Client: The target is the LicB_2 protein: MAEKTIMLACAAGMSTSMLVKKMQDAAKAAGKDYEIFATSTSDVDEKLASSNKPDVVLLGPQVSYMKKEIQAKTDAAGVPLDVINMMDYGMMKGDNVLKTAEALIS

The starting nanobody, numbered sequentially along its chain, is: AVQLQASGGGFVQPGGSLRLSCAASGFTFRILLEGWFRQAPGKEREFVSAISVEDGSTGYADSVKGRFTISRDNSKNTVYLQMNSLRAEDTATYYCAAIVILEGGRPSEDFYWGQGTQVTVSS

Modelled complex:
Amino acid sequence: MAEKTIMLACAAGMSTSMLVKKMQDAAKAAGKDYEIFATSTSDVDEKLASSNKPDVVLLGPQVSYMKKEIQAKTDAAGVPLDVINMMDYGMMKGDNVLKTAEALIS
Amino acid sequence: AVQLQASGGGFVQPGGSLRLSCAASGFTFRILLEGWFRQAPGKEREFVSAISVEDGSTGYADSVKGRFTISRDNSKNTVYLQMNSLRAEDTATYYCAAIVILEGGRPSEDFYWGQGTQVTVSS
Repeated sequence: MAEKTIMLACAAGMSTSMLVKKMQDAAKAAGKDYEIFATSTSDVDEKLASSNKPDVVLLGPQVSYMKKEIQAKTDAAGVPLDVINMMDYGMMKGDNVLKTAEALIS
Repeated sequence: AVQLQASGGGFVQPGGSLRLSCAASGFTFRILLEGWFRQAPGKEREFVSAISVEDGSTGYADSVKGRFTISRDNSKNTVYLQMNSLRAEDTATYYCAAIVILEGGRPSEDFYWGQGTQVTVSS
């Protein structure tokens, strides 16, 4: 059972999968037992209601225009939300993105 | 909207150099970030390098730092990857990619990808 669950809400795509992998690598290197996955912004309600409810949601910068809509959902579920920095996303800085998630969990 | 045309790949011996180019064209777009990814047979596509169009900041994968240099010619809307001290493990198809702002001010949902150019490093 994972210590914490981190969900990225992004448009589905290859770049999101690469960032998740980098975050998983950073978590492993730091000895953290996190479950990290991505989902479509259209599936956020389903995931927040699921048995795999995340402890934090990170919104992809490409869908940052949806922040208010997604925030309403995460607030209702008691889950913190933030938007991933564009440069961290584009440069696959999984360690930086992981640190953003960790700050919100604590 | 945006088309990315990658070129400059080829066959080179270990220790050699190549320079990749990626020209962007199209209508009604603005590039925020542009870069290079690569994919070797049987492996996942991985990040190589990127450059921010706004301020020129750069990033590199650890495996290429000190050997590869990314640069951009804004007048030609073209990004370059200078690859020096090439190794066998650099063999891959290299893809240029961009995050763009589309008409209406929204960023694209995923990277726009070029078709790739093959780099083969073999003795």

Consultant: Every structure and effect described here comes from computational prediction rather than measurement.

Client: After Ser52→Tyr and Phe111→Leu in the binder, does binding go down?

Consultant: Yes, predicted binding falls sharply. In the starting binder, Ser52 in CDR2 rests against target Met87, while Phe111 in CDR3 meets target Ser15, Tyr89, Gly90 and Met92. The variant cannot be placed reliably, so neither change can be singled out. The start remains the current lead.

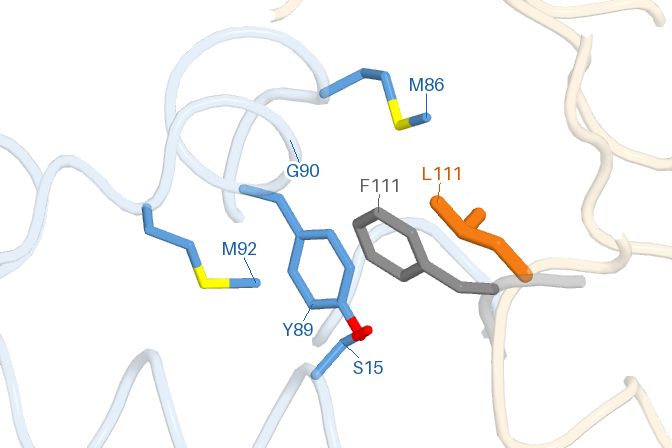
Phe111→Leu, with the old side chain gray, the new one orange, and target Ser15, Met86, Tyr89, Gly90 and Met92 blue. Throughout, dashed lines are the polar contacts of just the one model drawn; the text goes by what most predictions agree on, which may be fewer bonds.

Client: Characterise the effect of Gly59→Tyr with Phe111→Arg.

Consultant: Unfavourable: predicted binding suffers. Binder Tyr59 reaches target Met87, where glycine only grazed Met91. Binder Arg111 hydrogen-bonds to the backbone of target Tyr89 and Gly90 but gives up the ring's packing against Ser15 and Tyr89. The new bonds may not repay that loss.

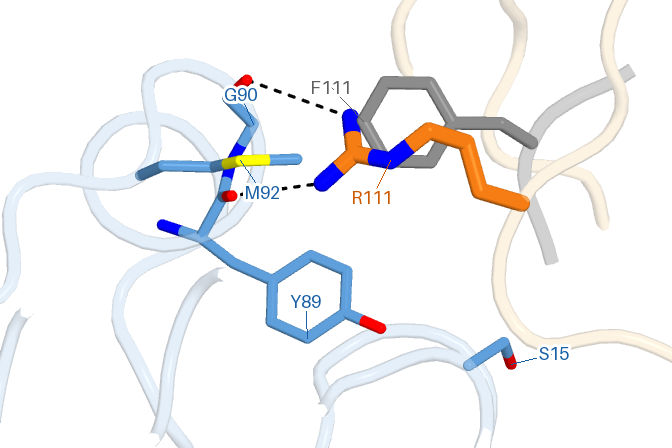
Phe111→Arg beside target Ser15, Tyr89, Gly90 and Met92.

Client: Is Glu109→Lys with Phe111→Tyr likely to be harmful?

Consultant: No, it is predicted to help, and this becomes the current lead. Binder Lys109 keeps the contact with target Ala11 and adds a backbone hydrogen bond to Gln62. Binder Tyr111 packs less widely than phenylalanine but hydrogen-bonds to the backbone of target Gly90, combining a ring with a polar tip. Either change could be responsible.

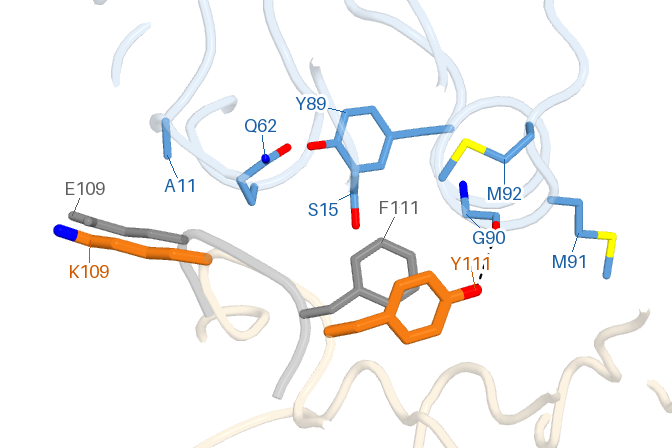
Phe111→Tyr and Glu109→Lys with target Ala11, Gln62, Tyr89 and Gly90.

Client: With Thr58→Val, Lys109→Tyr and Asp110→Ser, would the complex be more or less stable?

Consultant: Much less stable, as modelled. Binder Asp110 hydrogen-bonds to target Ser15 and the backbone of Met14, and serine keeps neither bond. Binder Tyr109 moves onto target Pro61 and Met86, while Val58 loses threonine's faint touch on target Met91. The missing hydrogen bonds plausibly contribute.

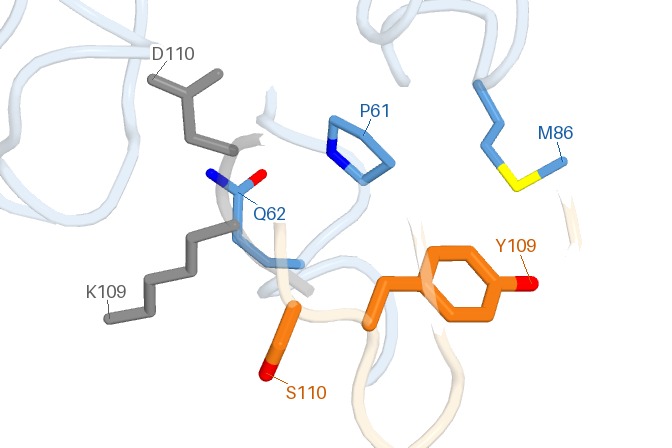
Lys109→Tyr and Asp110→Ser near target Pro61, Gln62 and Met86, with the old binder laid onto the new pose.

Client: What is the net effect of Leu33→Pro and Lys109→Asp?

Consultant: A large predicted loss, with no dependable pose. Binder Leu33 in CDR1 normally covers target Met87, Gly90 and Met91. Proline might shrink that cover and distort the backbone, though the charge reversal beside target Ala11 comes with it.

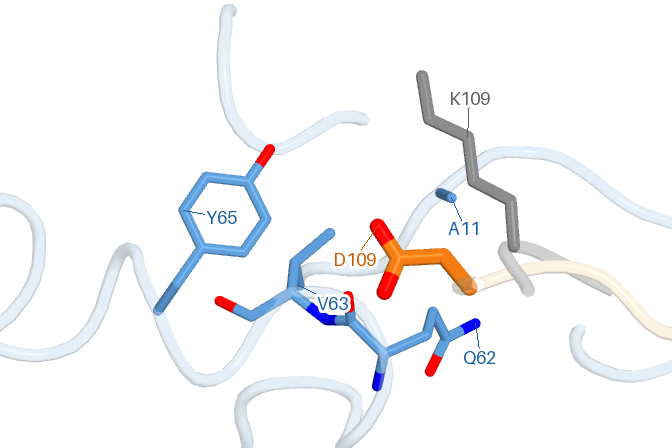
Lys109→Asp laid onto the earlier pose, near target Ala11, Gln62, Val63 and Tyr65.

Client: Does binding drop after Gly59→Phe, Arg106→Gln and Lys109→Met?

Consultant: Yes, it is predicted to drop steeply. The binder loses positive charges beside target Tyr65 and Ala11 and gains a ring near target Met91. Its placement is too uncertain to show which matters.

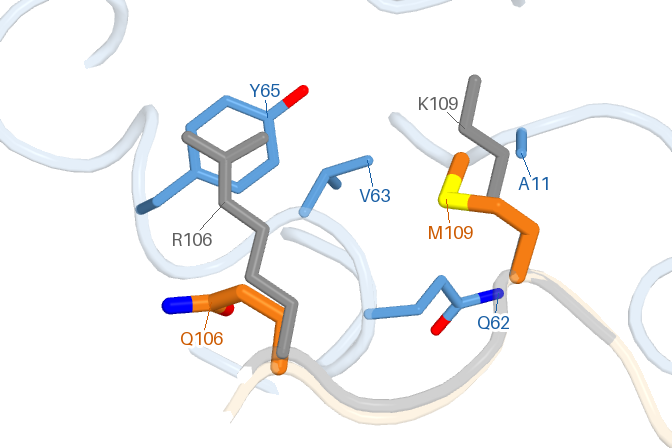
Lys109→Met and Arg106→Gln with target Ala11, Gln62, Val63 and Tyr65.

Client: How would you characterise Ile99→Arg alone?

Consultant: Very unfavourable for predicted binding. Binder Ile99, in CDR3, lies against target Met86. No trustworthy pose emerges, but a long, charged side chain probably suits that greasy spot poorly.

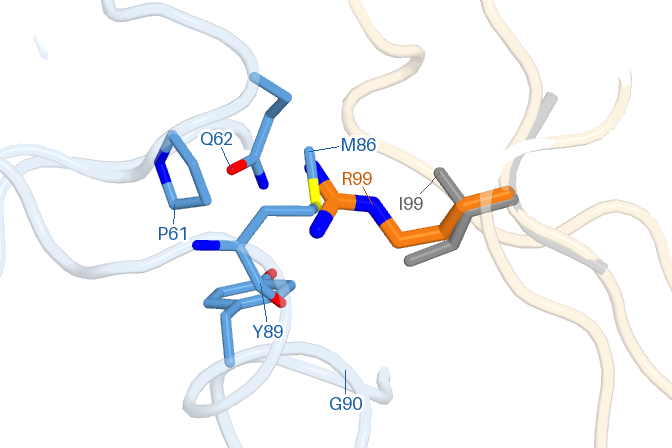
Ile99→Arg laid onto the earlier pose, near target Pro61, Met86 and Tyr89.

Client: Are Arg106→Asp and Lys109→Asp likely to hurt?

Consultant: Yes, they are expected to hurt badly. Binder Asp106 loses arginine's contact with target Tyr65. Binder Asp109 keeps the backbone bond to target Gln62 but leaves Ala11. The pose shifts, and the binder's framework residues Arg45 and Phe47 come away from target Met14 and Met92, respectively.

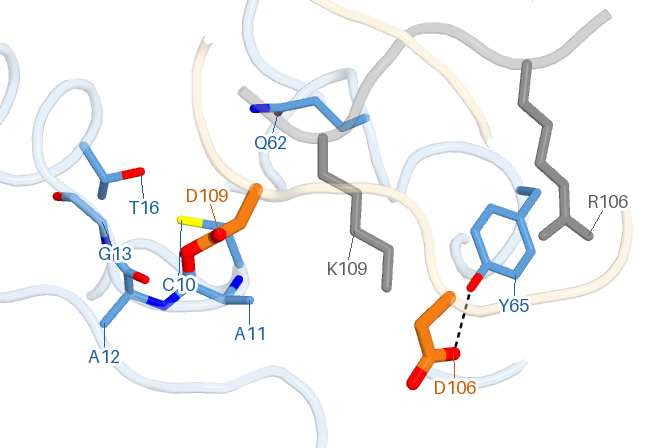
Lys109→Asp and Arg106→Asp with target Ala11, Gly13, Gln62 and Tyr65.

Client: Would Leu33→Phe make the complex more or less stable?

Consultant: Less stable, by prediction. The ring keeps leucine's contacts and also reaches target Met86, but binder Ile99 loses its own hold on that methionine. The extra bulk seems to compete with a neighbour, so touching more of the target need not help.

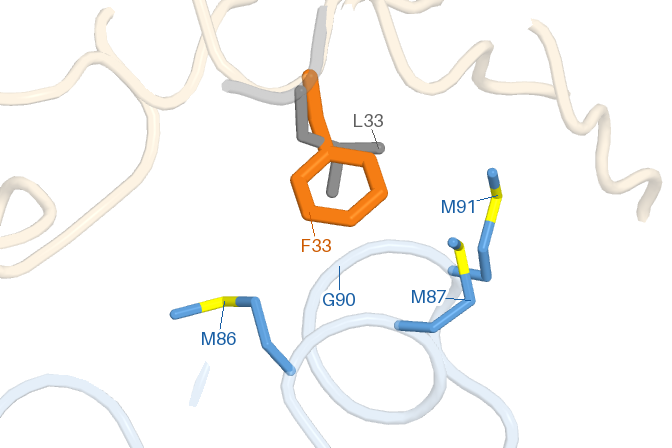
Leu33→Phe against target Met86, Met87, Gly90 and Met91.

Client: What is the net result of Leu32→Val, Leu33→Ser and Ser52→Ile?

Consultant: A large loss in computed binding, with no credible placement. All three binder positions lie around target Met87. Shortening both leucines, and making one polar, may strip away nonpolar cover, while isoleucine could crowd the site.

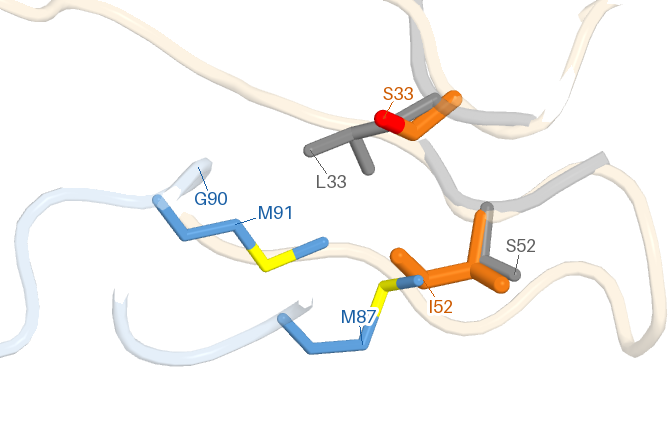
Leu33→Ser and Ser52→Ile laid onto the earlier pose, near target Met87, Gly90 and Met91.

Client: Does binding go down with Arg106→Asp by itself?

Consultant: Yes, predicted binding goes far down. Again the contact with target Tyr65 disappears and the pose shifts, so this change is damaging without any change at binder position 109. Arginine can lie along an aromatic ring, which short, negative aspartate is presumably ill suited to do.

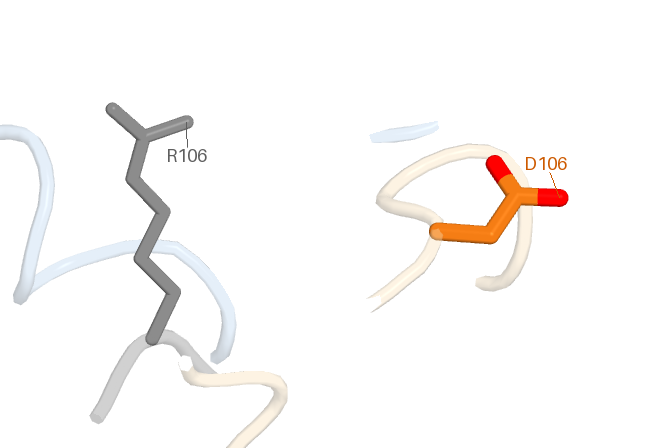
Arg106→Asp with the old binder laid onto the new pose and no target residue close enough to draw.

Client: Characterise the effect of Pro107→Ile.

Consultant: Favourable: modelled binding improves, and this becomes the current lead. Both residues sit against target Gln62 and Met86, so the contacts alone do not explain the gain. Isoleucine may fill the space better or let CDR3 relax.

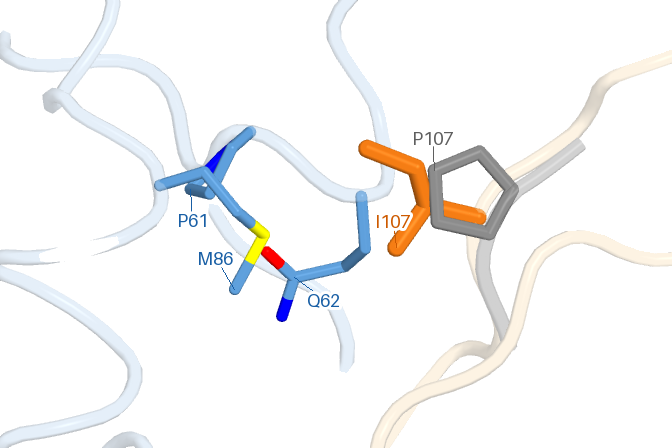
Pro107→Ile beside target Pro61, Gln62 and Met86.

Client: Is Asp110→Asn likely to be harmful?

Consultant: Yes, severely, in the prediction. Binder Asp110 nestles against target Gly13 and hydrogen-bonds to Ser15 and the Met14 backbone. Asparagine merely brushes target Lys67 in a different pose. The side chains are similar in size, which suggests this site at the start of a helix prefers a negative charge.

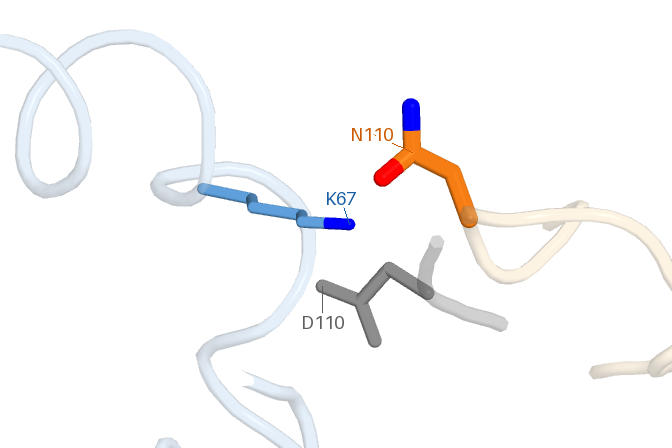
Asp110→Asn near target Lys67, with the old binder laid onto the new pose.

Client: Would Ala50→Leu with Gly59→Arg leave the complex more or less stable?

Consultant: About equally stable, as computed. Binder Leu50 trades target Met91 for Met87 and Gly90, and binder Arg59 meets target Met87 and Met91. Binder Glu44 gains a salt bridge to target Lys21, but binder Leu33, Phe47 and Ser52 lose contacts. These may cancel out, and the current lead stays.

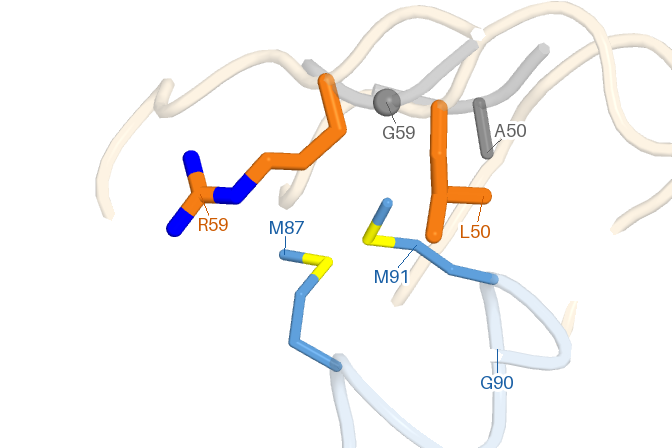
Ala50→Leu and Gly59→Arg with target Met87, Gly90 and Met91.

Client: What is the net effect of Leu33→Trp?

Consultant: A heavy predicted loss. Leucine fits against target Met87 and Gly90, whereas tryptophan yields no reliable pose. Together with the phenylalanine result, this suggests that larger rings fit progressively worse here.

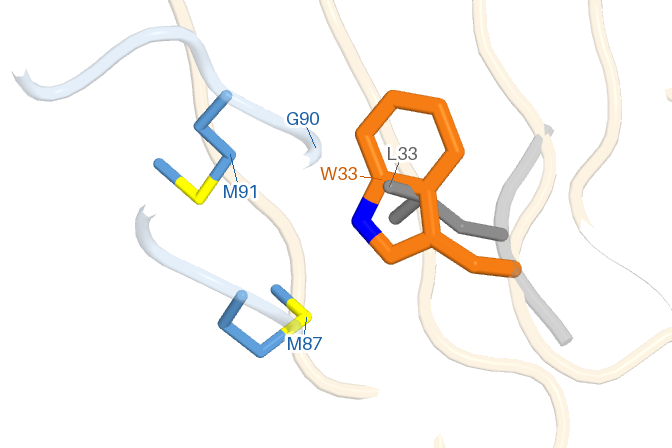
Leu33→Trp with target Met87, Gly90 and Met91.

Client: After Arg106→Asp and Ile107→Leu, does binding fall?

Consultant: Yes, modelled binding falls a long way. Binder Asp106 again loses target Tyr65, and binder Leu107 exchanges packing on target Gln62 and Met86 for glancing contacts. Since aspartate is damaging alone in the earlier lead, this says little about leucine.

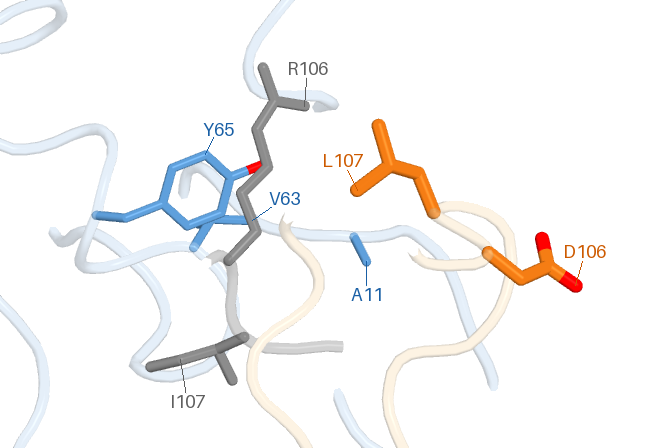
Ile107→Leu and Arg106→Asp near target Ala11, Val63 and Tyr65, with the old binder laid onto the new pose.

Client: Characterise Ile99→Val, Ile107→Trp and Asp110→Ser together.

Consultant: Neutral: predicted binding is about the same, and the current lead stays. Binder Val99 only skims target Met86, and neither Trp107 nor Ser110 holds a steady contact. The contacts do not explain this result. The pose is different, so it does not show that aspartate is dispensable in the original arrangement.

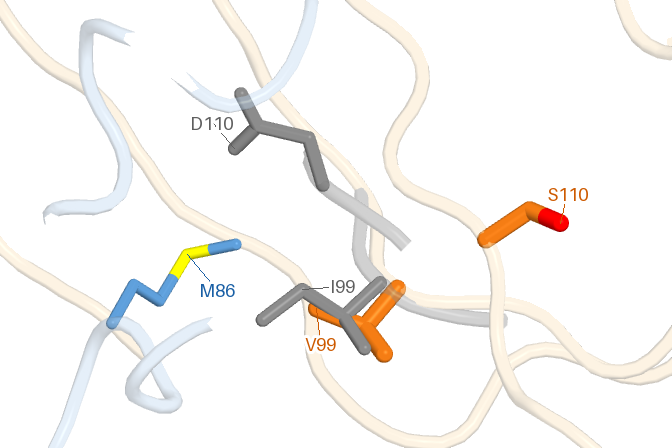
Asp110→Ser and Ile99→Val with target Met86, the old binder laid onto the new pose.

Client: Is Lys109→Asp alone likely to do harm?

Consultant: No, it is predicted to be neutral, and lysine stays. Aspartate keeps both the contact with target Ala11 and the backbone bond to Gln62. Charge here seems to matter little, which points to the accompanying changes in the earlier variants carrying this one.

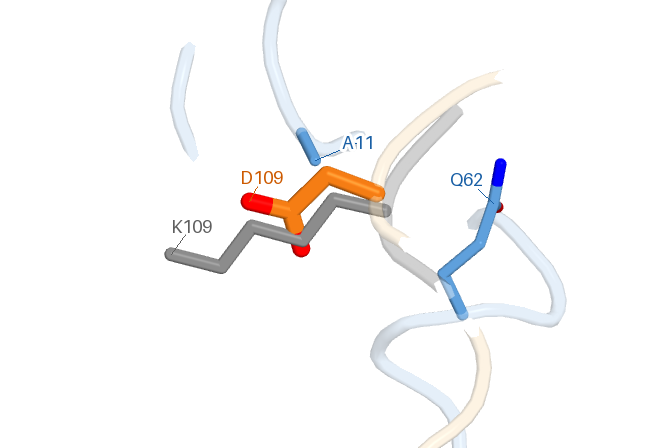
Lys109→Asp beside target Ala11 and Gln62.

Client: With Ala50→Ile, Asp55→Ser and Ile99→Phe, is the complex more or less stable?

Consultant: More stable, as predicted, making this the current lead. Binder Ile50 adds target Gly90 to its Met91 contact, and binder Phe99 spans target Met86 and Tyr89. Binder position 55 has no steady contact either way. Fuller hydrophobic packing may outweigh contacts lost by binder Leu33, Ser52 and Ile107, though no change is isolated.

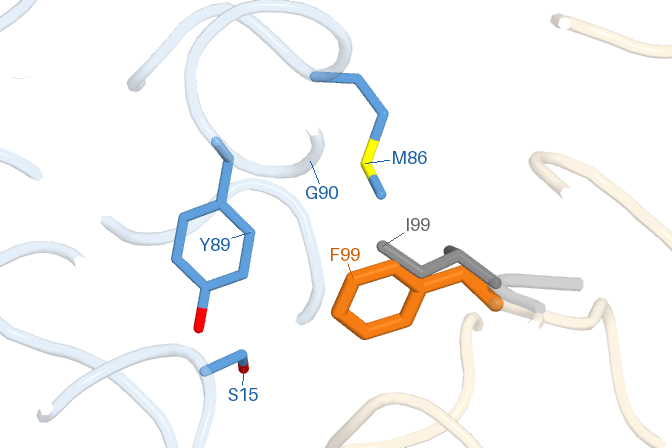
Ile99→Phe with target Ser15, Met86, Tyr89 and Gly90.

Client: Which design is best overall?

Consultant: That one, with a confidently modelled interface and far better predicted binding than the start. It carries Ala50→Ile, Asp55→Ser, Ile99→Phe, Pro107→Ile, Glu109→Lys and Phe111→Tyr: AVQLQASGGGFVQPGGSLRLSCAASGFTFRILLEGWFRQAPGKEREFVSIISVESGSTGYADSVKGRFTISRDNSKNTVYLQMNSLRAEDTATYYCAAFVILEGGRISKDYYWGQGTQVTVSS

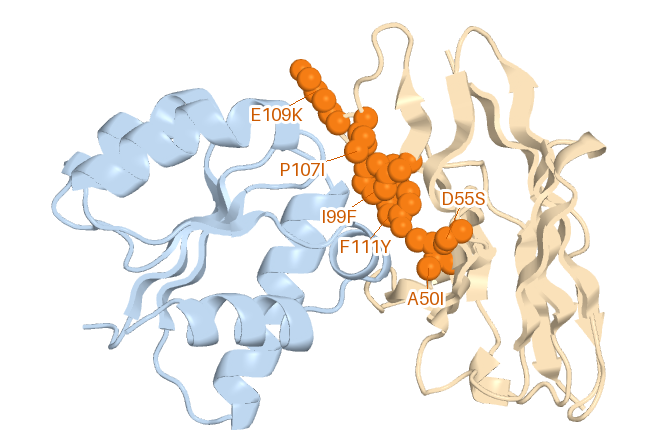
The whole final complex, with the target pale blue, the binder pale orange and side chains that differ from the start as orange spheres.

Client: What does this target want from a binder?

Consultant: The predictions favour fitted hydrophobic cover over its methionine-rich face. Binder Leu33 and Phe99 meet target Met86, binder Ile50 meets Gly90 and Met91, and the binder's framework Phe37, Phe47 and Trp113 cover further methionines.

In the binder's CDR3, they favour arginine at 106 against target Tyr65, isoleucine at 107 against Gln62, aspartate at 110 bonding to Met14 and Ser15, and probably tyrosine at 111 bonding to Gly90. Position 109 accepts either charge.

They argue against large rings at binder position 33, arginine at 99, aspartate at 106 and asparagine at 110. Added bulk at 50 and 99 has support only in combination.